# Side-chain swaps in a nanobody designed against a jujube OB-fold protein

The target was a Ziziphus jujuba protein containing the first OB-fold domain of replication protein A 70 kDa DNA-binding subunit B/D.

Target sequence: MVREVKLIKDIQAQQRGWTVKVVIIEKAMPRVSKSSPNKYQRLILADEEGNKIQATIYGGDIHIFRDTLIIGKNYYISNAWVKEIGAQYQIVQNNLQWTINGRTIVEEVTGDSEIIVPAVYNFVPFSRLHTYIDSLSHVDTT

Starting nanobody (VHH): DVQLQASGGGSVQAGGSLRLSCVASQNIDSFKSMGWYRQVPGSQRERVALIIDRFPLYAGSVEGRFTISRDNAKNSIYLQMNNLKPEDSAVYYCRAVGSSKYWGQGTQVTVSS

Predicted starting complex, target first:
Amino acid sequence: MVREVKLIKDIQAQQRGWTVKVVIIEKAMPRVSKSSPNKYQRLILADEEGNKIQATIYGGDIHIFRDTLIIGKNYYISNAWVKEIGAQYQIVQNNLQWTINGRTIVEEVTGDSEIIVPAVYNFVPFSRLHTYIDSLSHVDTT
Amino acid sequence: DVQLQASGGGSVQAGGSLRLSCVASQNIDSFKSMGWYRQVPGSQRERVALIIDRFPLYAGSVEGRFTISRDNAKNSIYLQMNNLKPEDSAVYYCRAVGSSKYWGQGTQVTVSS
Repeated sequence: MVREVKLIKDIQAQQRGWTVKVVIIEKAMPRVSKSSPNKYQRLILADEEGNKIQATIYGGDIHIFRDTLIIGKNYYISNAWVKEIGAQYQIVQNNLQWTINGRTIVEEVTGDSEIIVPAVYNFVPFSRLHTYIDSLSHVDTT
Repeated sequence: DVQLQASGGGSVQAGGSLRLSCVASQNIDSFKSMGWYRQVPGSQRERVALIIDRFPLYAGSVEGRFTISRDNAKNSIYLQMNNLKPEDSAVYYCRAVGSSKYWGQGTQVTVSS
């Protein structure tokens, strides 16, 4: 089953049920916060139209994505958390940030085949998630 | 106004190679993305390969066989097409995205079985 691929500019804050094809432009080394032992790792992604967005991986999730999201490679990304950020945190021309976490589906794009990765298969991510259809599209982020 | 001039199409046997060129009338550093689309008669244009920033993005059907590259000094991008298959036969169009979307003239690629 083929899922519609959207552009970064078409994704709204807190929106769910989207897939974007991106290239990894930057992947910073993980950093430790001064105020806690928690780590974070910053990325810059771009879509097929050249729209950019910053993304962040926090804490233990950094290890989950250690060997993926490689600079210059292409991925389908779904179910990252989308939120607005203040101007002081913006590192590209975009007022939104993606948080990549255990619910995020990341699939490397391969050149071997035209086979579209089925949306149902990608809906079973590396971490367990509920697989409700329409009723989950409105699950509150609080 | 941006002009894009595509060339390098032709006829080749399956398994063969071709190299497409697209020359822009302005400095290509100013574009958000640049790349190649293709169209078979009766179908919509489909994405083949793009350069975004300095990184390529490929359609799955051509990844591993096609390579897009850029030469800023010549205001040009290229598409090296290897291991060509009959389903690669199409008119190939160069596209640039800047303040607007710009299209070049097509160049025909024909792959015989």

The target site comprised strand residues K21, V23–I25, A46, D47, G50–K52 and G72–N74, loop residues E48, E49, I71 and T110–D112, and helical Y121 and F123. Numbering runs sequentially along each chain, without an antibody scheme. All structures and binding effects described here came from computational prediction, not laboratory measurement. The starting nanobody, which had no reliable placement on the target, served as the first lead.

## 1. D53M/F55R/L57I

The CDR2 swaps D53M/F55R/L57I were predicted to destabilize the complex. They removed an acid, replaced an aromatic ring with a positive charge and reshaped an aliphatic side chain. Neither this candidate nor the start docked convincingly, so contacts could not explain the difference.

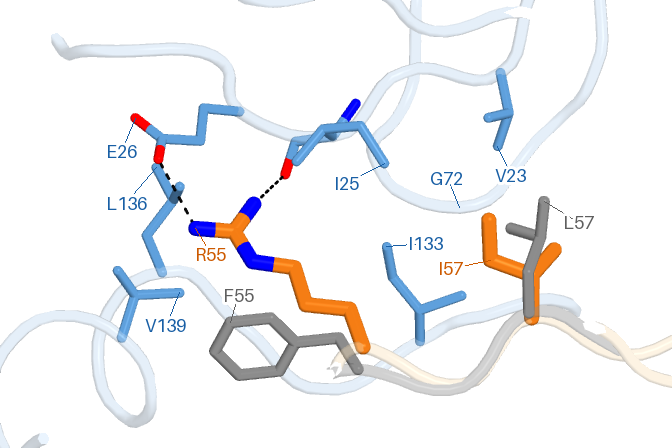
F55R and L57I near target V23, I25 and G72, with the old binder laid onto the new pose; old side chains are gray, new ones orange and target residues blue. Throughout, dashed lines are the polar contacts of just the one model drawn; a bond that most other predictions lack is treated as absent in the text.

## 2. S33K/I52F/D53R/L57G

S33K/I52F/D53R/L57G was also predicted to destabilize the complex relative to the start. It added positive charge to CDR1 and CDR2, enlarged binder position 52 and removed the side chain at 57. The binding mode remained uncertain, leaving the cause unresolved.

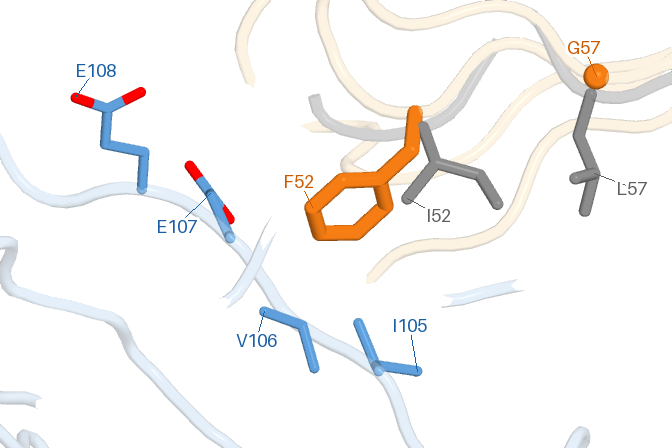
I52F and L57G near target I105–E108, with the old binder laid onto the new pose.

## 3. K32R/L50F/I52E/D53G

For K32R/L50F/I52E/D53G, the prediction was a destabilized complex. The CDR1 swap conserved charge, while CDR2 gained a ring and had its acid moved by one position. No dependable interface emerged to interpret.

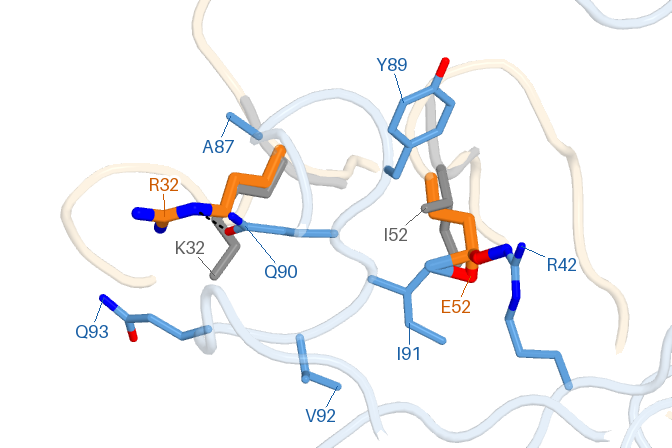
I52E and K32R near target R42, Y89 and I91, with the old binder laid onto the new pose.

## 4. I52Y/F55L/A59S

I52Y/F55L/A59S was predicted to destabilize the complex. Moving CDR2's aromatic bulk from position 55 to 52 and adding a hydroxyl at 59 left the placement undefined. The start remained the current lead.

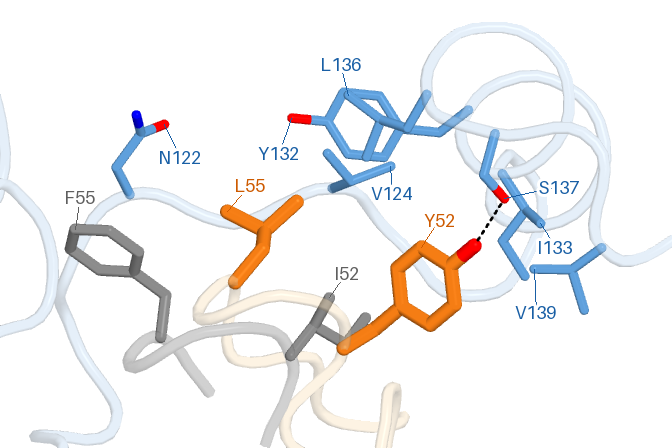
I52Y and F55L near target Y132, I133 and L136, with the old binder laid onto the new pose.

## 5. F55V/P56G/S99D/K101R

F55V/P56G/S99D/K101R was predicted to stabilize the complex and became the current lead. A defined interface appeared, with binder V55 in CDR2 resting against target I25 and binder R101 in CDR3 forming a salt bridge with target E49. Valine offers a compact hydrophobic surface suited to isoleucine, and arginine's guanidinium group pairs well with a carboxylate.

Binder G56 and D99 made no persistent contact, although replacing proline with glycine may have freed the CDR2 backbone. No single swap could be credited, and all four were carried forward.

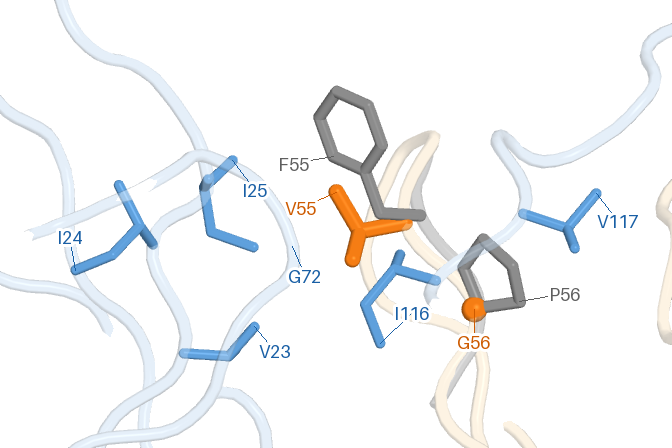
F55V and P56G near target V23, I25 and G72, with the old binder laid onto the new pose.

## 6. K32Y/Y58W/R101W

K32Y/Y58W/R101W was predicted to destabilize the complex greatly, and the defined pose was lost. In the current lead, binder K32 lay against target G50 and hydrogen-bonded to target N51, while binder Y58 only grazed target D112, E114, I115 and V117. Tryptophan at binder position 101 could not keep the salt bridge to target E49. Trading flexible cations for rings probably suited this polar region poorly.

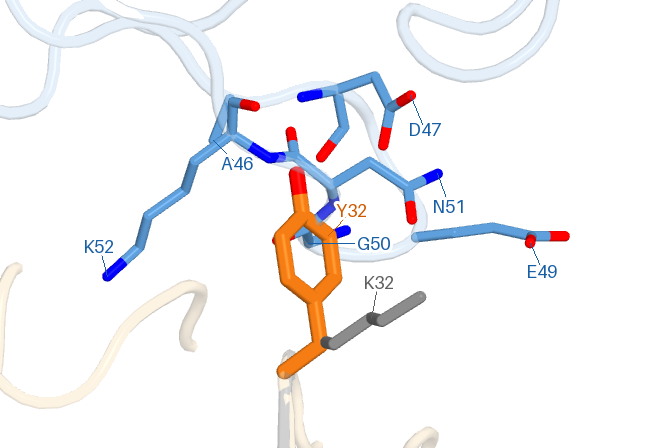
K32Y near target E49, G50 and N51, with the variant laid onto the earlier design's pose.

## 7. L50V/D53Y/R54H/G56A

The model predicted that L50V/D53Y/R54H/G56A would destabilize the complex. The candidate had no reliable placement. Binder L50 had leaned on target E48, and binder D53 had formed a salt bridge with target K52; valine shortened the first side chain and tyrosine neutralized the second. These were plausible causes, since binder R54 only brushed target Y121 and G56 had no lasting contact, though backbone effects remained possible.

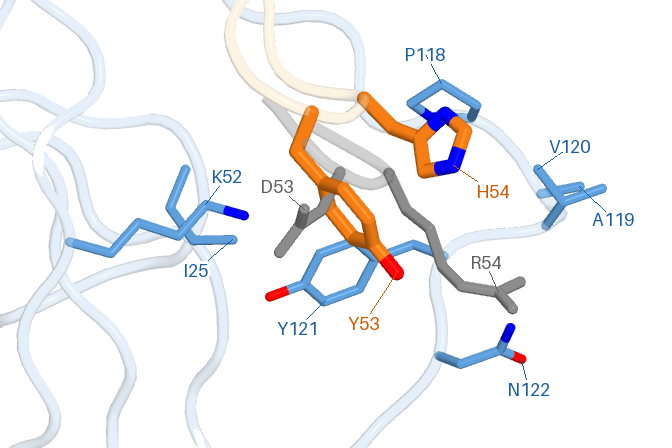
R54H and D53Y near target I25, K52 and Y121.

## 8. S30I/R54T/G98S

S30I/R54T/G98S was predicted to leave the stability of the complex about unchanged, and it was not carried forward. The pose shifted, and binder position 54 lost its faint contact with target Y121. Binder positions 30 and 98 did not engage the target consistently before or after, which may explain the tolerance.

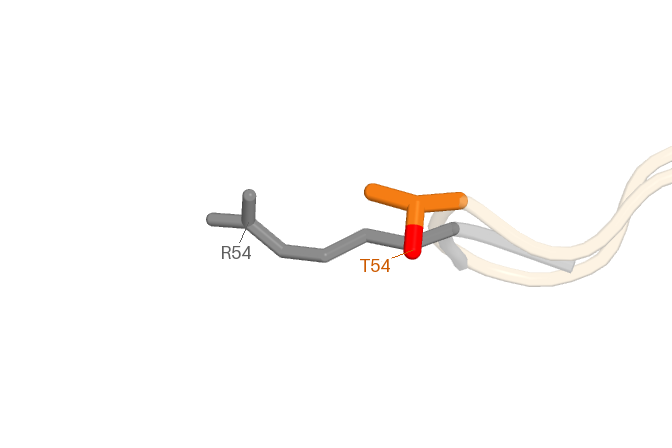
R54T, with the old binder laid onto the new pose and no target residue close enough to be drawn.

## 9. N27Q/I51W/D53W/R101Y

With N27Q/I51W/D53W/R101Y, the complex was predicted to be strongly destabilized. Binder N27 and I51 had made no stable target contact, but D53 and R101 had paired with target K52 and E49, respectively. Neutral aromatics could form neither salt bridge, a likely reason that no clear pose survived. Tryptophan at binder position 51 may also have disturbed the nanobody's own packing.

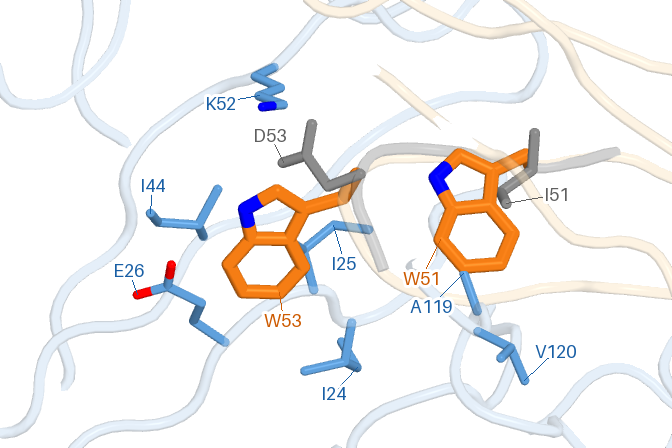
D53W and I51W near target I25, E26 and K52, with the variant laid onto the earlier design's pose.

## 10. L57A/G98S/S100K

L57A/G98S/S100K was predicted to stabilize the complex greatly, and the candidate became the current lead with all three swaps. It adopted a different pose, in which binder A57 touched target V23 as leucine had. Binder positions 98 and 100 still had no persistent partner, so the local contacts did not explain the gain.

The smaller side chain at 57 may have let CDR2 settle differently against the target strand. G98S had also appeared in the neutral candidate 8, but no swap was tested alone.

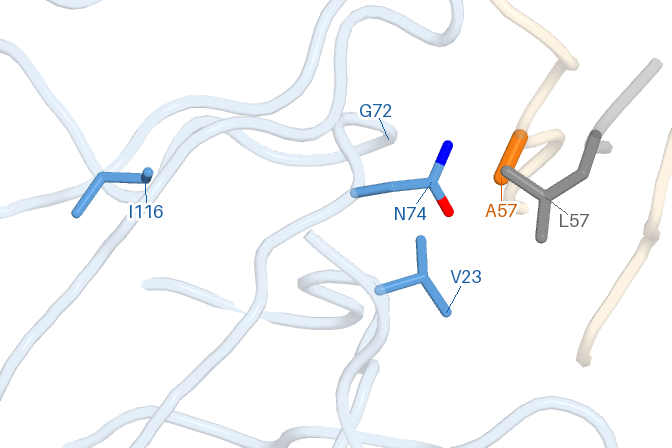
L57A near target V23, G72 and N74.

## 11. S33Y/I52E/V55T/R95F

A large destabilization of the complex was predicted for S33Y/I52E/V55T/R95F, which lacked a well-defined pose. In the current lead, binder I52 sat against target I25 and A46, and binder V55 against target I25 and I71. Glutamate and threonine brought polarity to this hydrophobic patch, probably at a desolvation cost.

Binder S33 and R95 had both hydrogen-bonded to the backbone of target E48, and R95 also paired with target E49. Phenylalanine could supply neither of the arginine's interactions.

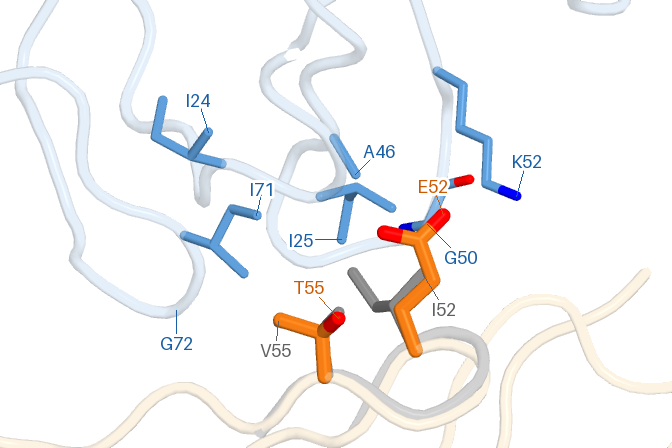
I52E and V55T near target I25, A46 and I71, with the variant laid onto the earlier design's pose.

## 12. S33Q/R95A/V97N/R101Y

S33Q/R95A/V97N/R101Y was predicted to destabilize the complex severely. It replaced the binder residues gathered around the target's acidic loop: S33 and R95 at the E48 backbone, and R95, V97 and R101 at E49. Removing both arginines left target E49 without these counter-charges, which plausibly explained the loss of a reliable placement.

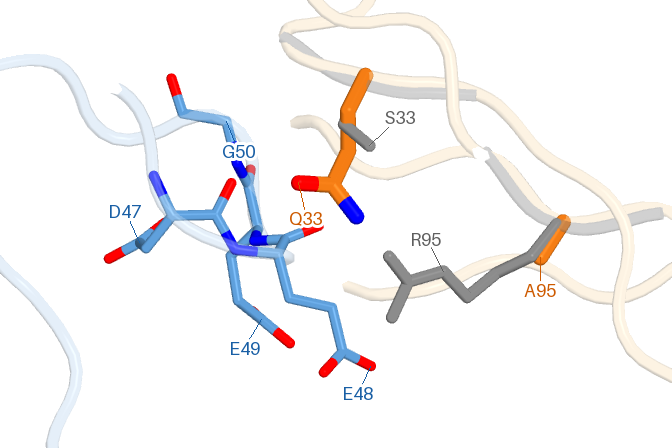
S33Q and R95A near target D47–G50, with the variant laid onto the earlier design's pose.

## 13. V55F/G56T/V97F

V55F/G56T/V97F was predicted to destabilize the complex greatly, leaving its geometry uncertain. Binder V55 had fitted against target I25 and I71, G56 had skimmed target G72, and V97 had rested on target E49. Every swap added bulk, suggesting crowding, and threonine may also have restricted the backbone freedom that glycine allowed.

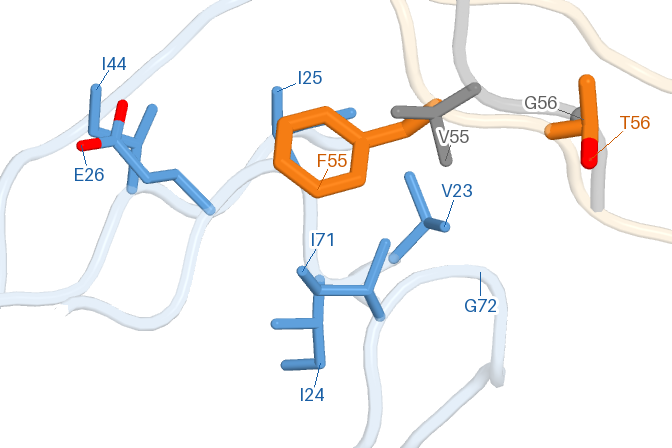
V55F and G56T near target I25, I71 and G72, with the variant laid onto the earlier design's pose.

## 14. S33K/A57E/R101M

For S33K/A57E/R101M, the prediction was a heavily destabilized complex, with no trustworthy pose. Methionine could not replace binder R101's salt bridge to target E49, and glutamate put a charge where binder A57 had met the nonpolar target V23. Lysine at binder position 33 might seem suited to the acidic loop, but it may have been too long for serine's place beside the target E48 backbone.

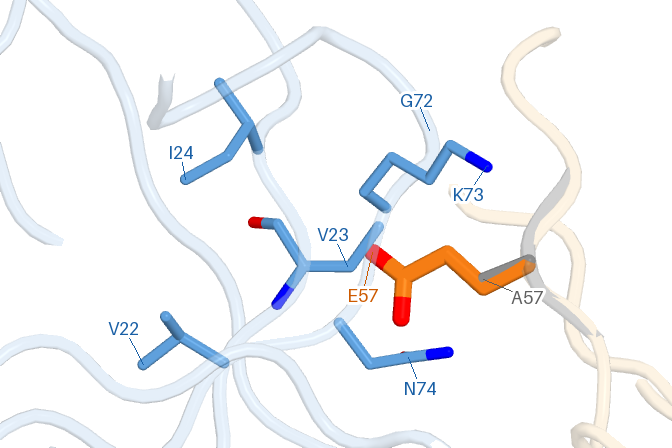
A57E near target V23, K73 and N74, with the variant laid onto the earlier design's pose.

## 15. L50R/I52V/D53G

L50R/I52V/D53G was predicted to destabilize the complex sharply. The nanobody no longer docked consistently. Glycine removed binder D53's salt bridge to target K52, and valine offered less surface than binder I52 had presented to target I25 and A46. Arginine replaced the leucine lying against target E48, but any charge attraction apparently failed to offset the other changes.

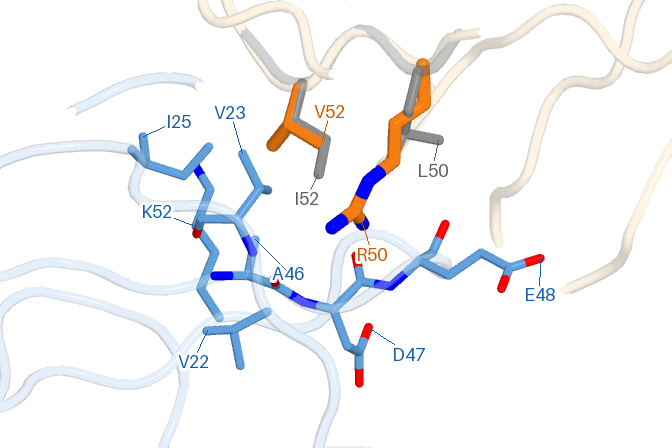
I52V and L50R near target I25, A46 and E48, with the variant laid onto the earlier design's pose.

## 16. S33A/V55I/A57S

S33A/V55I/A57S was predicted to stabilize the complex, and all three swaps entered the current lead. Binder I55 kept the contacts with target I25 and I71, and its extra carbon may have filled that patch better. Binder S57 remained small and still touched target V23.

The pose shifted, leaving binder A33 only lightly in contact with target E48–G50. The hydrogen bonds from binder positions 33 and 95 to the target E48 backbone were both lost, so they were apparently dispensable in this arrangement.

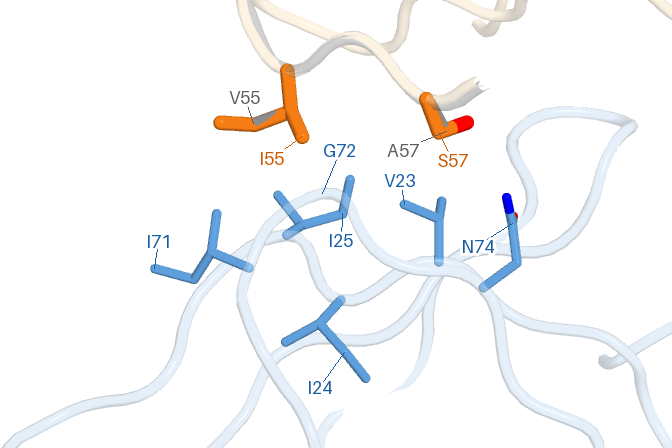
V55I and A57S near target V23, I25 and I71, with the old binder laid onto the new pose.

## 17. I55Y/S98G/R101S

I55Y/S98G/R101S was predicted to destabilize the complex greatly, and no firm placement remained. Tyrosine may have been too bulky for binder I55's seat on target I25 and I71. Serine lacked both the reach and the charge with which binder R101 had lain along target E49 and paired with it. Binder S98 had no regular target contact to lose.

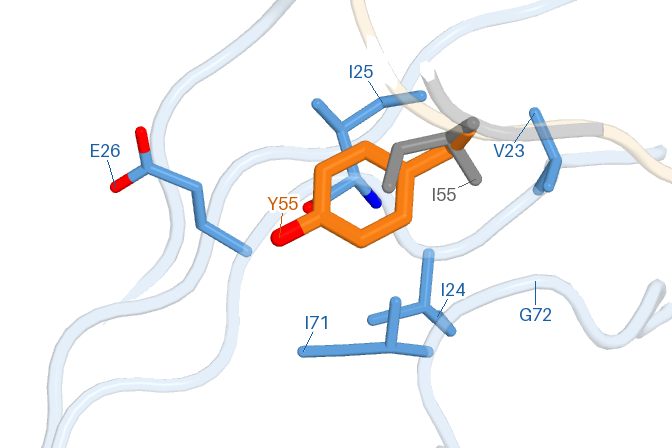
I55Y near target I25, I71 and G72, with the variant laid onto the earlier design's pose.

## 18. A33E/L50M/I52Y/Y58H

The swaps A33E/L50M/I52Y/Y58H were predicted to destabilize the complex strongly, and the pose became unreliable. Glutamate at binder position 33 probably met repulsion from target E48 and E49, while tyrosine may have crowded binder I52's place against target I25 and A46. Binder L50 had contacted target E48, and Y58 had hydrogen-bonded to target N74 through its backbone. Histidine could in principle keep that bond, so its effect was unclear.

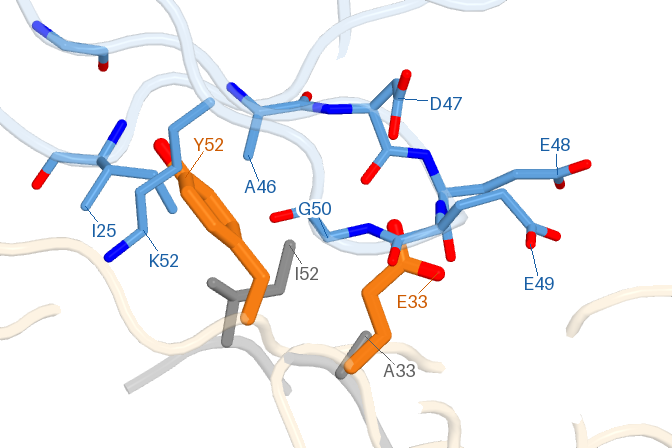
I52Y and A33E near target I25, A46, E48 and E49, with the variant laid onto the earlier design's pose.

## Final design and target preferences

Candidate 16 was the best overall. It carried S33A/F55I/P56G/L57S/G98S/S99D/S100K/K101R relative to the start and was predicted to form a far more stable complex, with a confidently modelled interface.

Final nanobody: DVQLQASGGGSVQAGGSLRLSCVASQNIDSFKAMGWYRQVPGSQRERVALIIDRIGSYAGSVEGRFTISRDNAKNSIYLQMNNLKPEDSAVYYCRAVSDKRYWGQGTQVTVSS

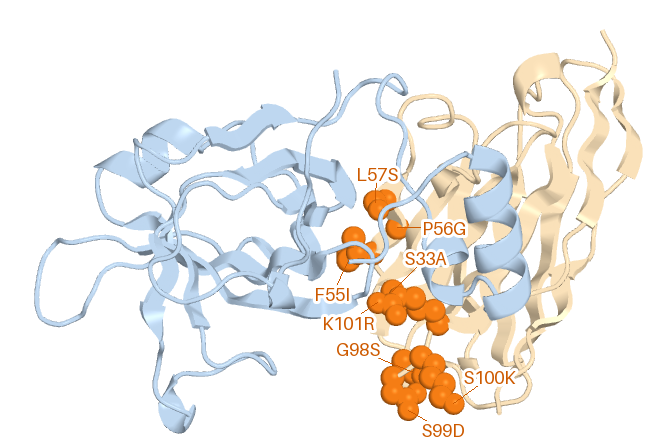
The whole final complex, with the target pale blue, the binder pale orange and side chains that differ from the start as orange spheres.

The predictions favored a compact hydrophobic CDR2 surface flanked by complementary charges. Binder I52 and I55 covered target I25, A46 and I71, a small alanine or serine at 57 met target V23, and L50 lay against target E48. Binder R95 and R101 paired with target E49, D53 with target K52, and K32 hydrogen-bonded to target N51. The backbone of binder Y58 bonded to target N74. In the framework, binder E63 paired with target K73, and R47 with target E48 despite lying near the like-charged target K21.

Because swaps were always combined, individual preferences remained inferences. The predictions favored keeping isoleucine at binder position 52, valine or isoleucine at 55, glycine at 56, an acid at 53, arginines at 95 and 101, and small residues at 33 and 57. They disfavored aromatic or polar replacements at 52 and 55, long side chains at 33, and loss of the charges facing target E49 and K52.